A nanobody against PilT, mutation by mutation

A tryptophan sits among leucines and a valine in a helical stretch near the N terminus of our target, a protein from Spirochaetota annotated as twitching motility protein PilT. The binder is a nanobody, and a script picks its mutations. Nothing here has been assayed: the structures and all effects on binding come from computation.

The target: MNILLDTHIALWSLVDDSRLDKKARTMIEREDNRIFWSVASMWEVAIKHSLKPDRIPLSGAEFLHYCEQAGYECLPIRERHVMALESLPLIHADPFDRILVSQALAEAMVLLTHDTILSGYGEPVVVV

The starting nanobody: QVQLQESGGGLVQAGGSLRLSCAVSGSTFSKVIMDWYRQAPGKQRELVASLIGNGATGYADSVKGRFTITRDNAKNTVYLQMNSLKPEDTAVYYCHALLFEDPDSDDMPGYWGQGTQVTVSS

Backbone model:
């Protein structure tokens, strides 16, 4: 299956953080699964780094390099992803989460997240 | 607190080899990305090699095939094996650890070693 990682899951997988659930770890490590990271997550990392460079030393460029090292595939943001946003229920306001959900819907991917609020979007979201 | 101590730098002839070590103390190493950076005089610090949590490695194009990063978890030590050294590899080499305790936290500490000088003579 094709799996889109949210920003936190991507970061946790890159460092093998113990907060990464066993189910999530198994899904990411399965040979027959394709693992994607979104340019939206790179954008979020770049913003956090820019705002707090002393406390968030990971740059967007480093995030990209580590994801490539891990063998994760890039998912660019396309106009169809932005169009899918108009169909999302108004569950919360975080624009990075909303574009990730929209991308997962438009690309028929599973969105892997730790954020229980996102379960309200339904079937593309797997909370771990 | 996490502390990083580099060793193994020195003067070496072009074509020679060195092995840098970075001893890491004060944290669990299963939760870190370990990197080697270098900085030549008057230049910006640049990433040379990285080892991420799942064991995958990455290298700058300028060192690919010549340098190898490895980790010994039992010794809490990261190594940089540098072969076929060139004068252009002359720099201070820094060990760096990046710890992702919580992406939602304001605390995402990175730790730097003191650096070890590598000088490659022609």
């Amino acid at each position: 299956m094709n799996i889109l990682l949210d920003t936190h899951i991507a970061l946790w997988s890159l460092v093998d953080d113990s907060r990464l659930d066993k189910k999530a770890r198994t899904m990411i490590e399965r040979e027959d699964n394709r693992i994607f990271w979104s340019v939206a997550s790179m954008w979020e990392v770049a913003i956090k780094h820019s705002l707090k460079p002393d406390r968030i030393p990971l740059s967007g460029a480093e995030f990209l390099h580590y994801c490539e090292q891990a063998g994760y595939e890039c998912l660019p943001i396309r106009e169809r992803h932005v169009m899918a946003l108009e169909s999302l229920p108004l569950i919360h306001a975080d624009p990075f989460d909303r574009i990730l959900v929209s991308q997962a819907l438009a690309e028929a991917m599973v969105l892997l997240t730790h954020d229980t609020i996102l379960s309200g979007y339904g079937e593309p979201v797997v909370v771990v | 607190q996490v502390q990083l101590q580099e060793s193994g730098g020195g003067l070496v002839q072009a074509g020679g080899s060195l092995r840098l070590s970075c001893a890491v103390s004060g944290s669990t190493f299963s939760k870190v990305i370990m990197d080697w950076y270098r900085q030549a005089p008057g230049k910006q610090r640049e990433l040379v090699a990285s080892l991420i949590g799942n064991g995958a490695t990455g290298y700058a194009d300028s060192v690919k095939g010549r340098f190898t990063i490895t980790r010994d978890n039992a010794k809490n030590t990261v190594y940089l094996q540098m072969n076929s050294l060139k004068p252009e590899d002359t720099a201070v080499y820094y060990c760096h650890a990046l710890l992702f305790e919580d992406p939602d936290s304001d605390d995402m500490p990175g730790y730097w070693g003191q650096g070890t000088q590598v000088t490659v003579s022609s």

Residues are numbered sequentially along each chain, not by an antibody scheme. Each variant is built on the working design, the best so far, and compared with it.

We begin with Gly53Tyr+Phe100Asp+Asp102Trp, one mutation in CDR2 and two in CDR3. The starting nanobody has no reliable placement on PilT, so the old residues have no known partners. The variant is predicted to bind less strongly. It cannot be placed reliably either, which leaves no contacts to explain the drop.

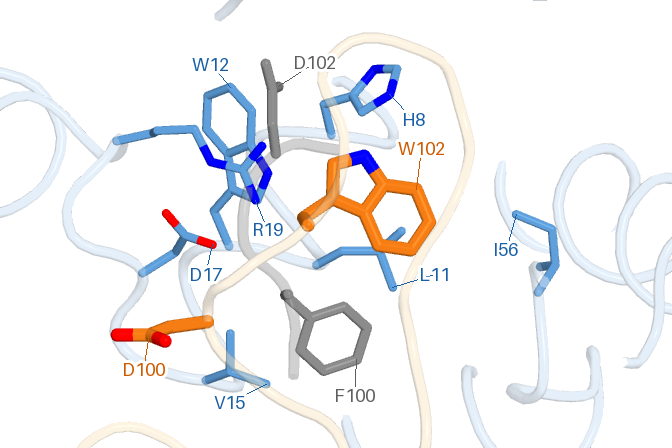
Phe100Asp and Asp102Trp near the target's Trp12, Val15 and Arg19, with old side chains gray, new ones orange and target residues blue. Here and below, any dashes link polar atoms that lie close in one sampled model; a bond that most other predictions lack is treated as absent in the text.

Asp35Met+Leu51Tyr+Asp106Glu changes one residue in each CDR, again with no known contacts to lose. With these in the sequence, expected affinity is lower. The docking remains uncertain and offers no reason, and the starting sequence stays.

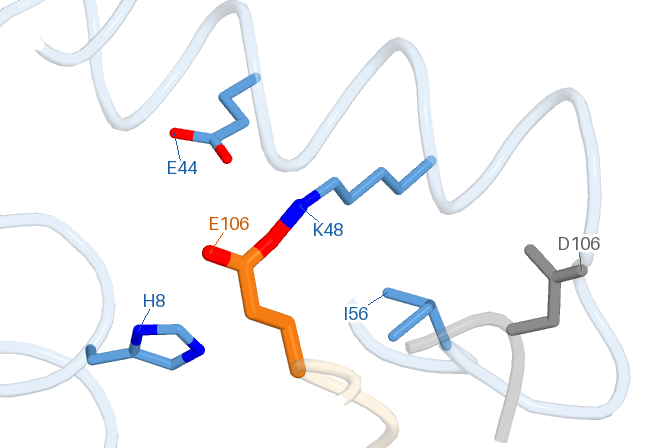
Asp106Glu with the target's His8, Glu44, Lys48 and Ile56.

Gly58Arg+Glu101Arg puts arginines in CDR2 and CDR3, at two more positions without assigned partners. The modelled interaction is greatly strengthened. A well-defined complex appears, in which Arg58 lies against the target's Gln69 and hydrogen-bonds to it, while Arg101 has no consistent partner. Arginine offers a long stem for packing and a polar tip for bonding, which may suit Gln69, but this variant cannot separate the two mutations. It becomes the working design.

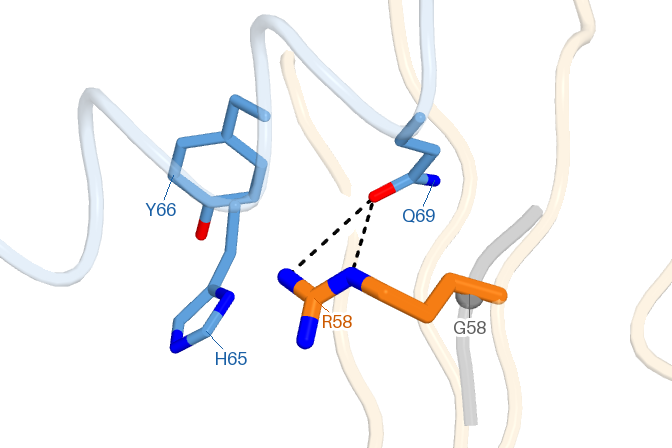
Gly58Arg with the target's His65, Tyr66 and Gln69.

Next is Ile33Gln+Asp35Phe+Gly53His. In CDR1, Ile33 rests on the target's Leu14, Val15 and Tyr66, and Asp35 hydrogen-bonds to that tyrosine; Gly53 makes a main-chain hydrogen bond with the target's Leu14. The variant is predicted to bind far less strongly, and it has no dependable docking. A polar group on a hydrophobic patch, the loss of a hydrogen-bond acceptor, or a ring in place of glycine could each be responsible.

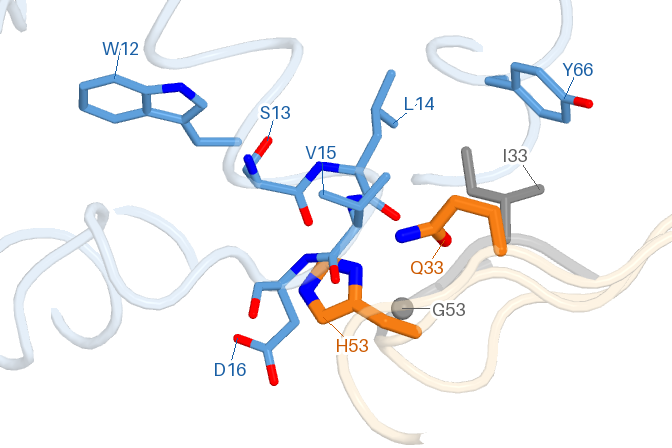
Ile33Gln and Gly53His, overlaid on the earlier complex, with the target's Leu14, Val15 and Tyr66.

In Ile52Met+Pro109Leu, the outgoing CDR2 isoleucine nestles against the target's Tyr66, Gln69 and Ala70, while the CDR3 proline only grazes its Arg55 and Pro57. Computed affinity falls steeply, and the nanobody can no longer be positioned with confidence. Flexible methionine may fit worse than branched isoleucine, though leucine could also have disturbed CDR3.

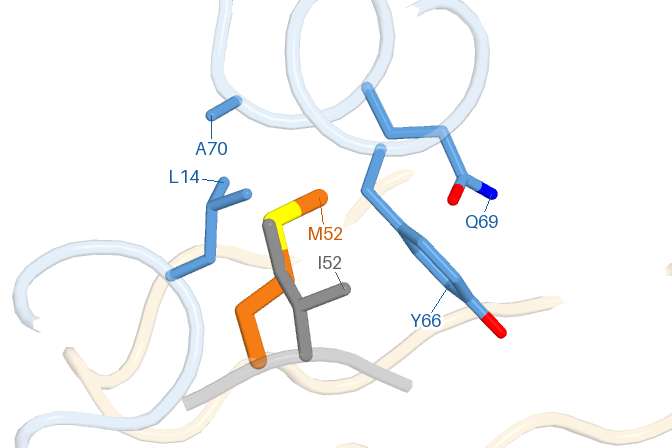
Ile52Met with the target's Leu14, Tyr66, Gln69 and Ala70.

Phe100Val shrinks a CDR3 side chain that spans the target's Leu11, Trp12, Val15 and Asp17. The predicted interaction is strengthened. Val100 keeps only Val15 from that group, but the loop resettles. The backbones of Val100 and Arg101 take over hydrogen bonding to the target's Arg19 from Pro103 and Ser105, Pro103 meets the target's His8, and Leu98 trades the target's Tyr66 for its Leu58. That rearrangement presumably outweighs the lost packing in this sequence, and Val100 is carried forward.

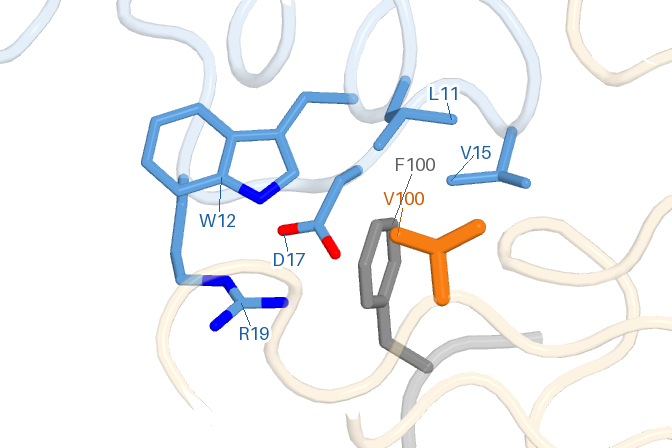
Phe100Val with the target's Leu11, Trp12, Val15, Asp17 and Arg19.

Gly53Ala+Arg58Ala alters the glycine bonded to the target's Leu14 and the arginine now lying across its His65 and Gln69. The variant is expected to bind much less strongly, and no clear arrangement emerges. Alanine may be too large at the first position, too short at the second, or both.

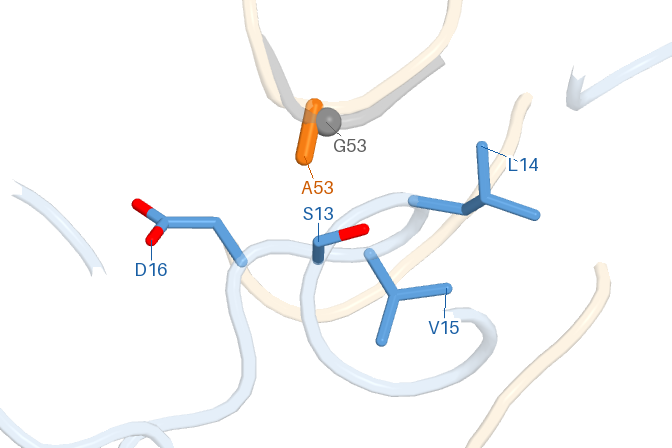
Gly53Ala with the target's Ser13, Leu14, Val15 and Asp16.

Lys31Ile+Ile52Leu replaces a CDR1 lysine that brushes the target's Val15, along with the isoleucine on its Tyr66, Gln69 and Ala70. Predicted affinity is far lower, and the docking becomes uncertain. Leucine differs from isoleucine only in where it branches, so shape may matter at position 52, but once again a second mutation shares the suspicion.

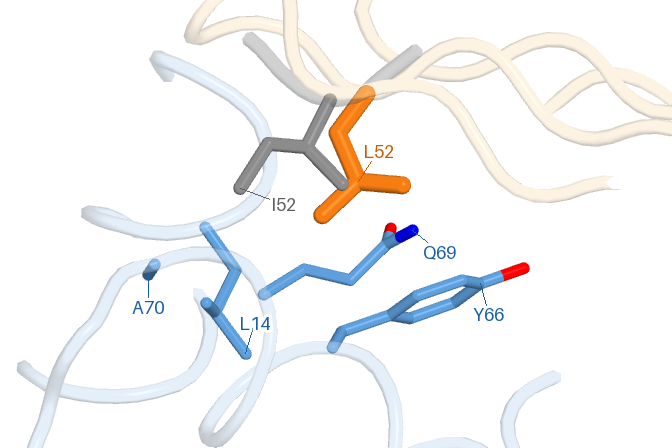
Ile52Leu with the target's Leu14, Tyr66, Gln69 and Ala70.

Lys31Leu+Asp106Leu changes the same lysine and a CDR3 aspartate that sits against the target's Lys48 and Ile56, forming a salt bridge with Lys48. The modelled interaction is greatly weakened. Leu31 finds no lasting contact, and Leu106 lies on the target's Val45, Lys48 and Ile56 but cannot pair with a charge. The nanobody's Leu98 and Met108 also lose packing. The missing salt bridge is a plausible cause, though not an isolated one.

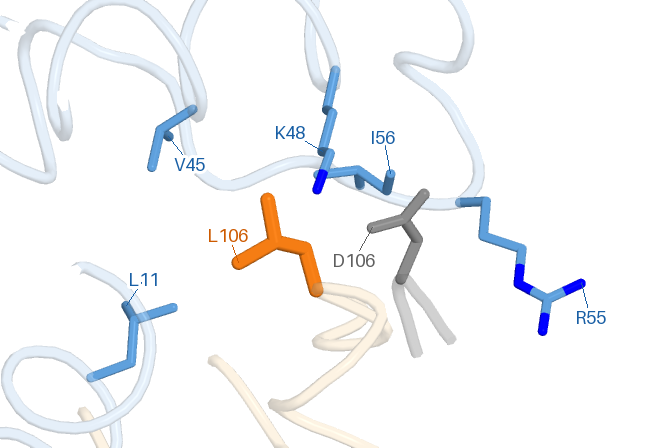
Asp106Leu with the target's Val45, Lys48 and Ile56.

Arg101Glu restores the original residue at a position whose backbone now hydrogen-bonds to the target's Arg19. The variant is predicted to bind far less strongly. Glu101 holds no contact, Pro103 and Asp104 leave the target's His8, and Asp106 leaves its Ile56; a new salt bridge from Asp107 to the target's Arg55 does not make up for this. Since the mutation stands alone, Arg101 matters in this design, perhaps by shaping an otherwise very acidic loop.

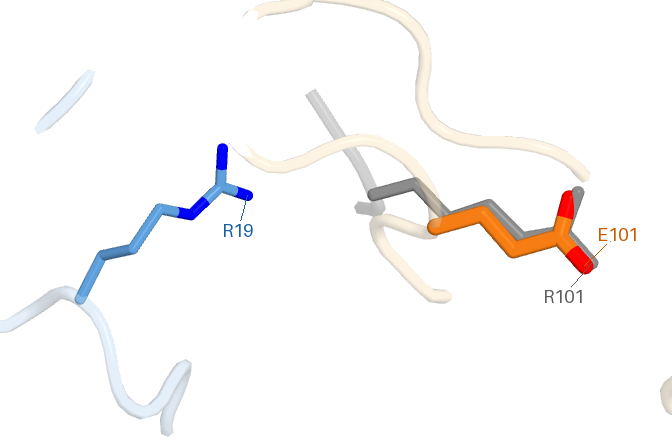
Arg101Glu with the target's Arg19.

Asn54Leu changes a CDR2 residue that just reaches the target's Ala70. With leucine there, computed affinity drops sharply and the complex is no longer well defined. So light a contact does not explain the loss. Asparagine tolerates backbone angles that leucine resists, and may be supporting the turn beside Gly53.

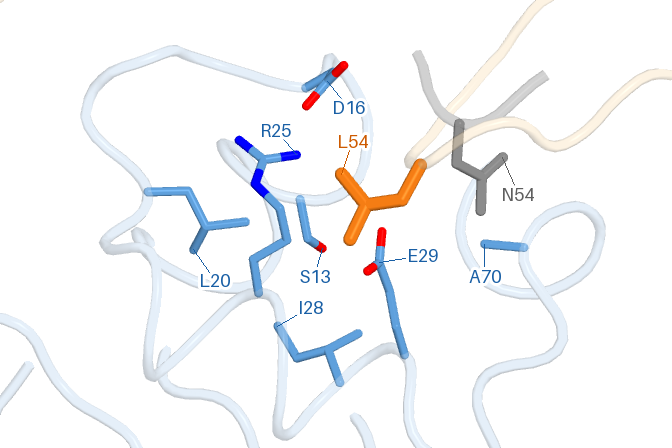
Asn54Leu with the target's Asp16, Arg25 and Ala70.

Arg58Tyr+Pro109Gln replaces the arginine on the target's His65 and Gln69 and the proline skimming its Arg55 and Pro57. The predicted interaction is weakened. Tyr58 covers the same two residues, and Gln109 makes only glancing contact with the target's Asp54 and Pro57. Val100 loses the target's Val15, and the bonds to its Arg19 pass back to Pro103 and Ser105. The shift in CDR3 may be the cost, but either mutation could be behind it.

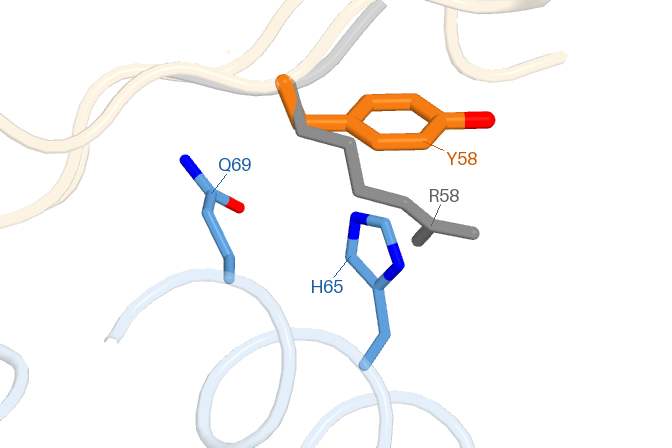
Arg58Tyr with the target's His65 and Gln69.

Val100Phe+Asp102Ser+Pro109Val is confined to CDR3. Val100 touches the target's Val15 and bonds through its backbone to Arg19, Asp102 grazes that arginine, and Pro109 remains marginal. The variant is predicted to bind far more strongly and becomes the working design. Phe100 again covers the target's Leu11, Trp12, Val15 and Asp17, while Ser102 and Val109 hardly meet PilT. Val32 gains a main-chain bond with the target's Val15 and Leu98 regains its Tyr66, although some contacts with its His8 and Arg19 go, and Lys31 approaches the like charge of its Arg25.

This variant differs from the earlier two-arginine design only by Ser102 and Val109, so one or both must account for its advantage over that design. They may let the loop seat the phenylalanine more comfortably.

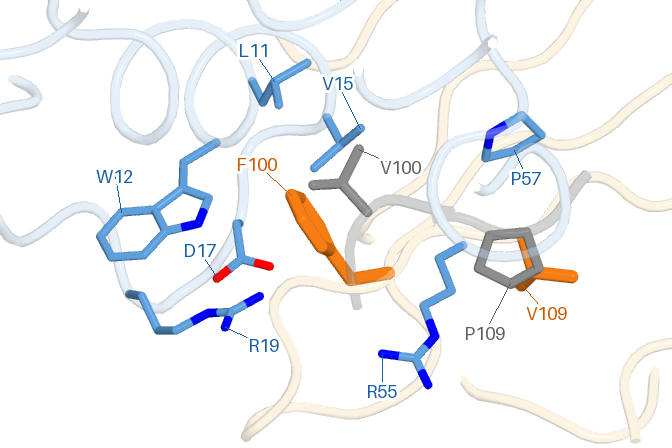
Val100Phe and Pro109Val with the target's Leu11, Trp12, Val15 and Pro57.

Ser30Gly removes a CDR1 side chain that lightly touches the target's Val15. Expected affinity is about the same. Gly30 makes no regular contact and Leu98 slips off the target's Tyr66, apparently at little cost. The serine seems peripheral, but with nothing gained it stays.

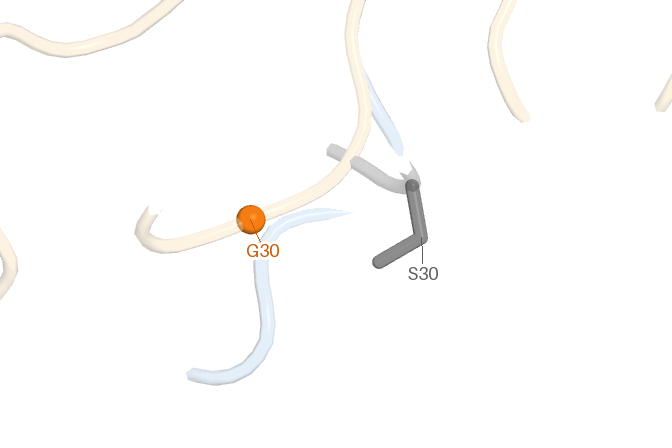
Ser30Gly, with no target residue close enough to be drawn.

Phe100Arg+Asp106Leu+Met108Tyr replaces three engaged CDR3 residues. Phe100 covers the patch around the target's Trp12. Asp106 now lies against the target's His8, hydrogen-bonding to it, and forms a salt bridge with its Arg19. Met108 rests on the target's Pro57 and bonds, main chain to main chain, with its Arg55. The modelled interaction is greatly weakened, with no trustworthy placement left. A charge on the hydrophobic patch and a lost salt bridge are both likely penalties, and the tyrosine may add to them.

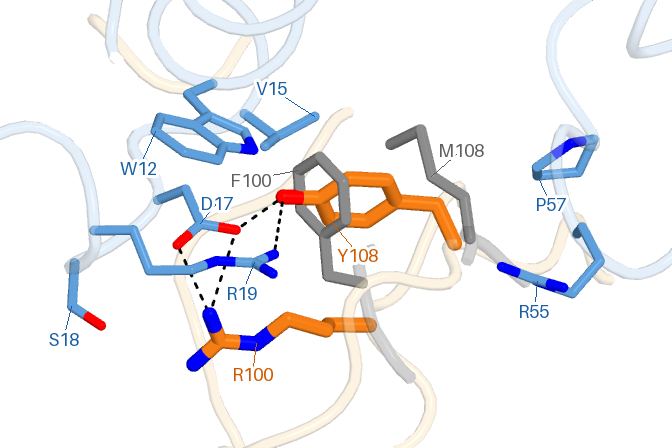
Met108Tyr and Phe100Arg with the target's Trp12, Val15, Arg55 and Pro57.

Ile33Met+Phe100Tyr+Ser105Trp changes two hydrophobic residues that share the target's Val15, plus a serine whose backbone bonds to its Arg19. The variant is predicted to bind far less strongly, and its position is unresolved. Methionine and tyrosine look conservative, but a closely fitted surface may have no room for a new shape or a hydroxyl. The bulky tryptophan could equally be distorting the loop.

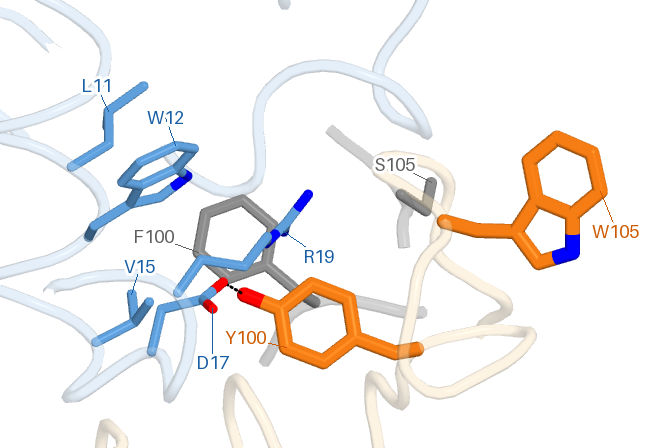
Phe100Tyr and Ser105Trp with the target's Trp12, Val15 and Arg19.

Gly53Ile changes only the glycine whose main chain pairs with the target's Leu14. Computed affinity is much lower. Ile53 packs against the target's Leu14 and Asp16, but that main-chain bond is gone, as is the one between Val32 and the target's Val15. A side chain here probably holds the backbones apart, which would also fit the poor predictions for the combinations containing alanine, histidine or tyrosine at this position.

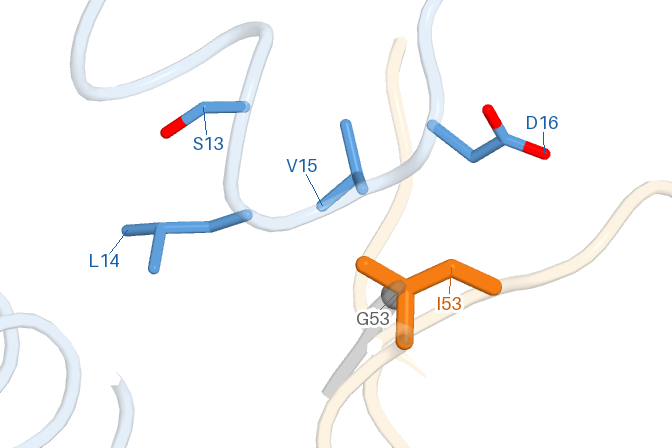
Gly53Ile with the target's Ser13, Leu14, Val15 and Asp16.

Leu51Asp puts a charge in place of a CDR2 leucine that scarcely reaches the target's Gln69. The predicted interaction is weakened. Asp51 is just as marginal, yet Val32 again loses its bond to the target's Val15. The effect looks indirect: leucine may brace the nanobody's loops from within.

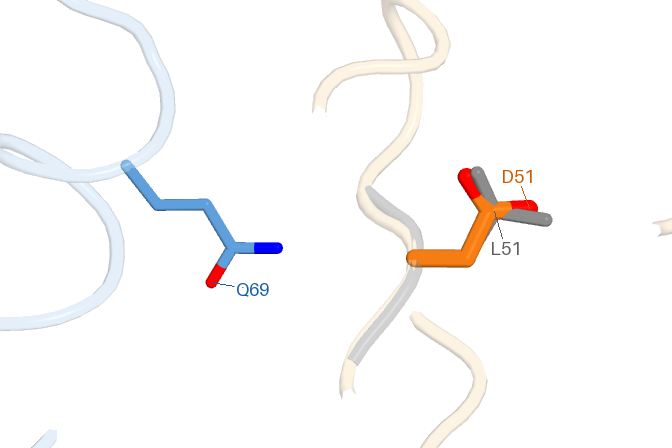
Leu51Asp with the target's Gln69.

The best design overall is therefore the starting nanobody with Gly58Arg+Glu101Arg+Asp102Ser+Pro109Val. It is predicted to bind far better than the start, through a confidently modelled interface.

Its sequence: QVQLQESGGGLVQAGGSLRLSCAVSGSTFSKVIMDWYRQAPGKQRELVASLIGNGATRYADSVKGRFTITRDNAKNTVYLQMNSLKPEDTAVYYCHALLFRSPDSDDMVGYWGQGTQVTVSS

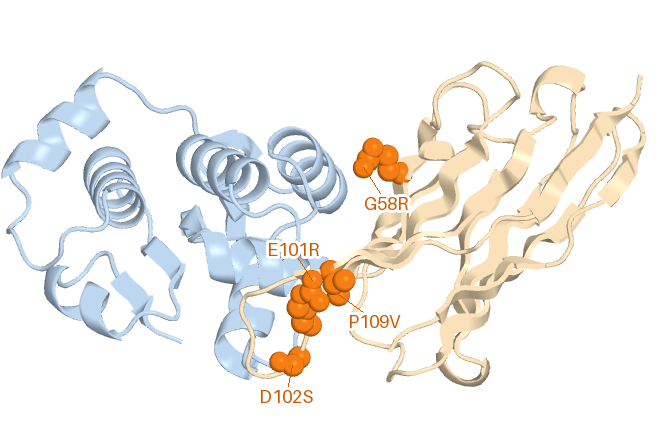
The whole complex, with the target pale blue, the binder pale orange and side chains that differ from the start as orange spheres.

On this target, the predictions favor closely fitted hydrophobic side chains backed by main-chain hydrogen bonds. The binder's Ile33 and Phe100 cover the target's Leu11, Trp12, Leu14 and Val15, although valine can serve at position 100, depending on the loop around it. Ile33, Ile52 and Leu98 surround the target's Tyr66, with Asp35 accepting its hydrogen bond. Position 53 is best left as glycine, which seems to let its backbone and that of Val32 reach the target's Leu14 and Val15.

Around this core, the models favor polar partners: Ser50 and Arg58 for the target's Gln69, and an acid at position 106 for its His8 and Arg19. Arginine is preferred to glutamate at position 101, where it ends up bonding to the backbone of the target's Asp54, while Met108 holds the same target loop at Arg55 and Pro57. Ser102 and Val109 are favored together, though neither was tried alone.

The clearest things to avoid are bulk at position 53, an acid at 51 or 101, and leucine at 54. Replacing Ile33, Ile52 or Asp106, or putting a charge at 100, also looks unfavorable, but that evidence comes only from combined mutations. A residue that hardly meets PilT is not necessarily free to change, since it may position the ones that do.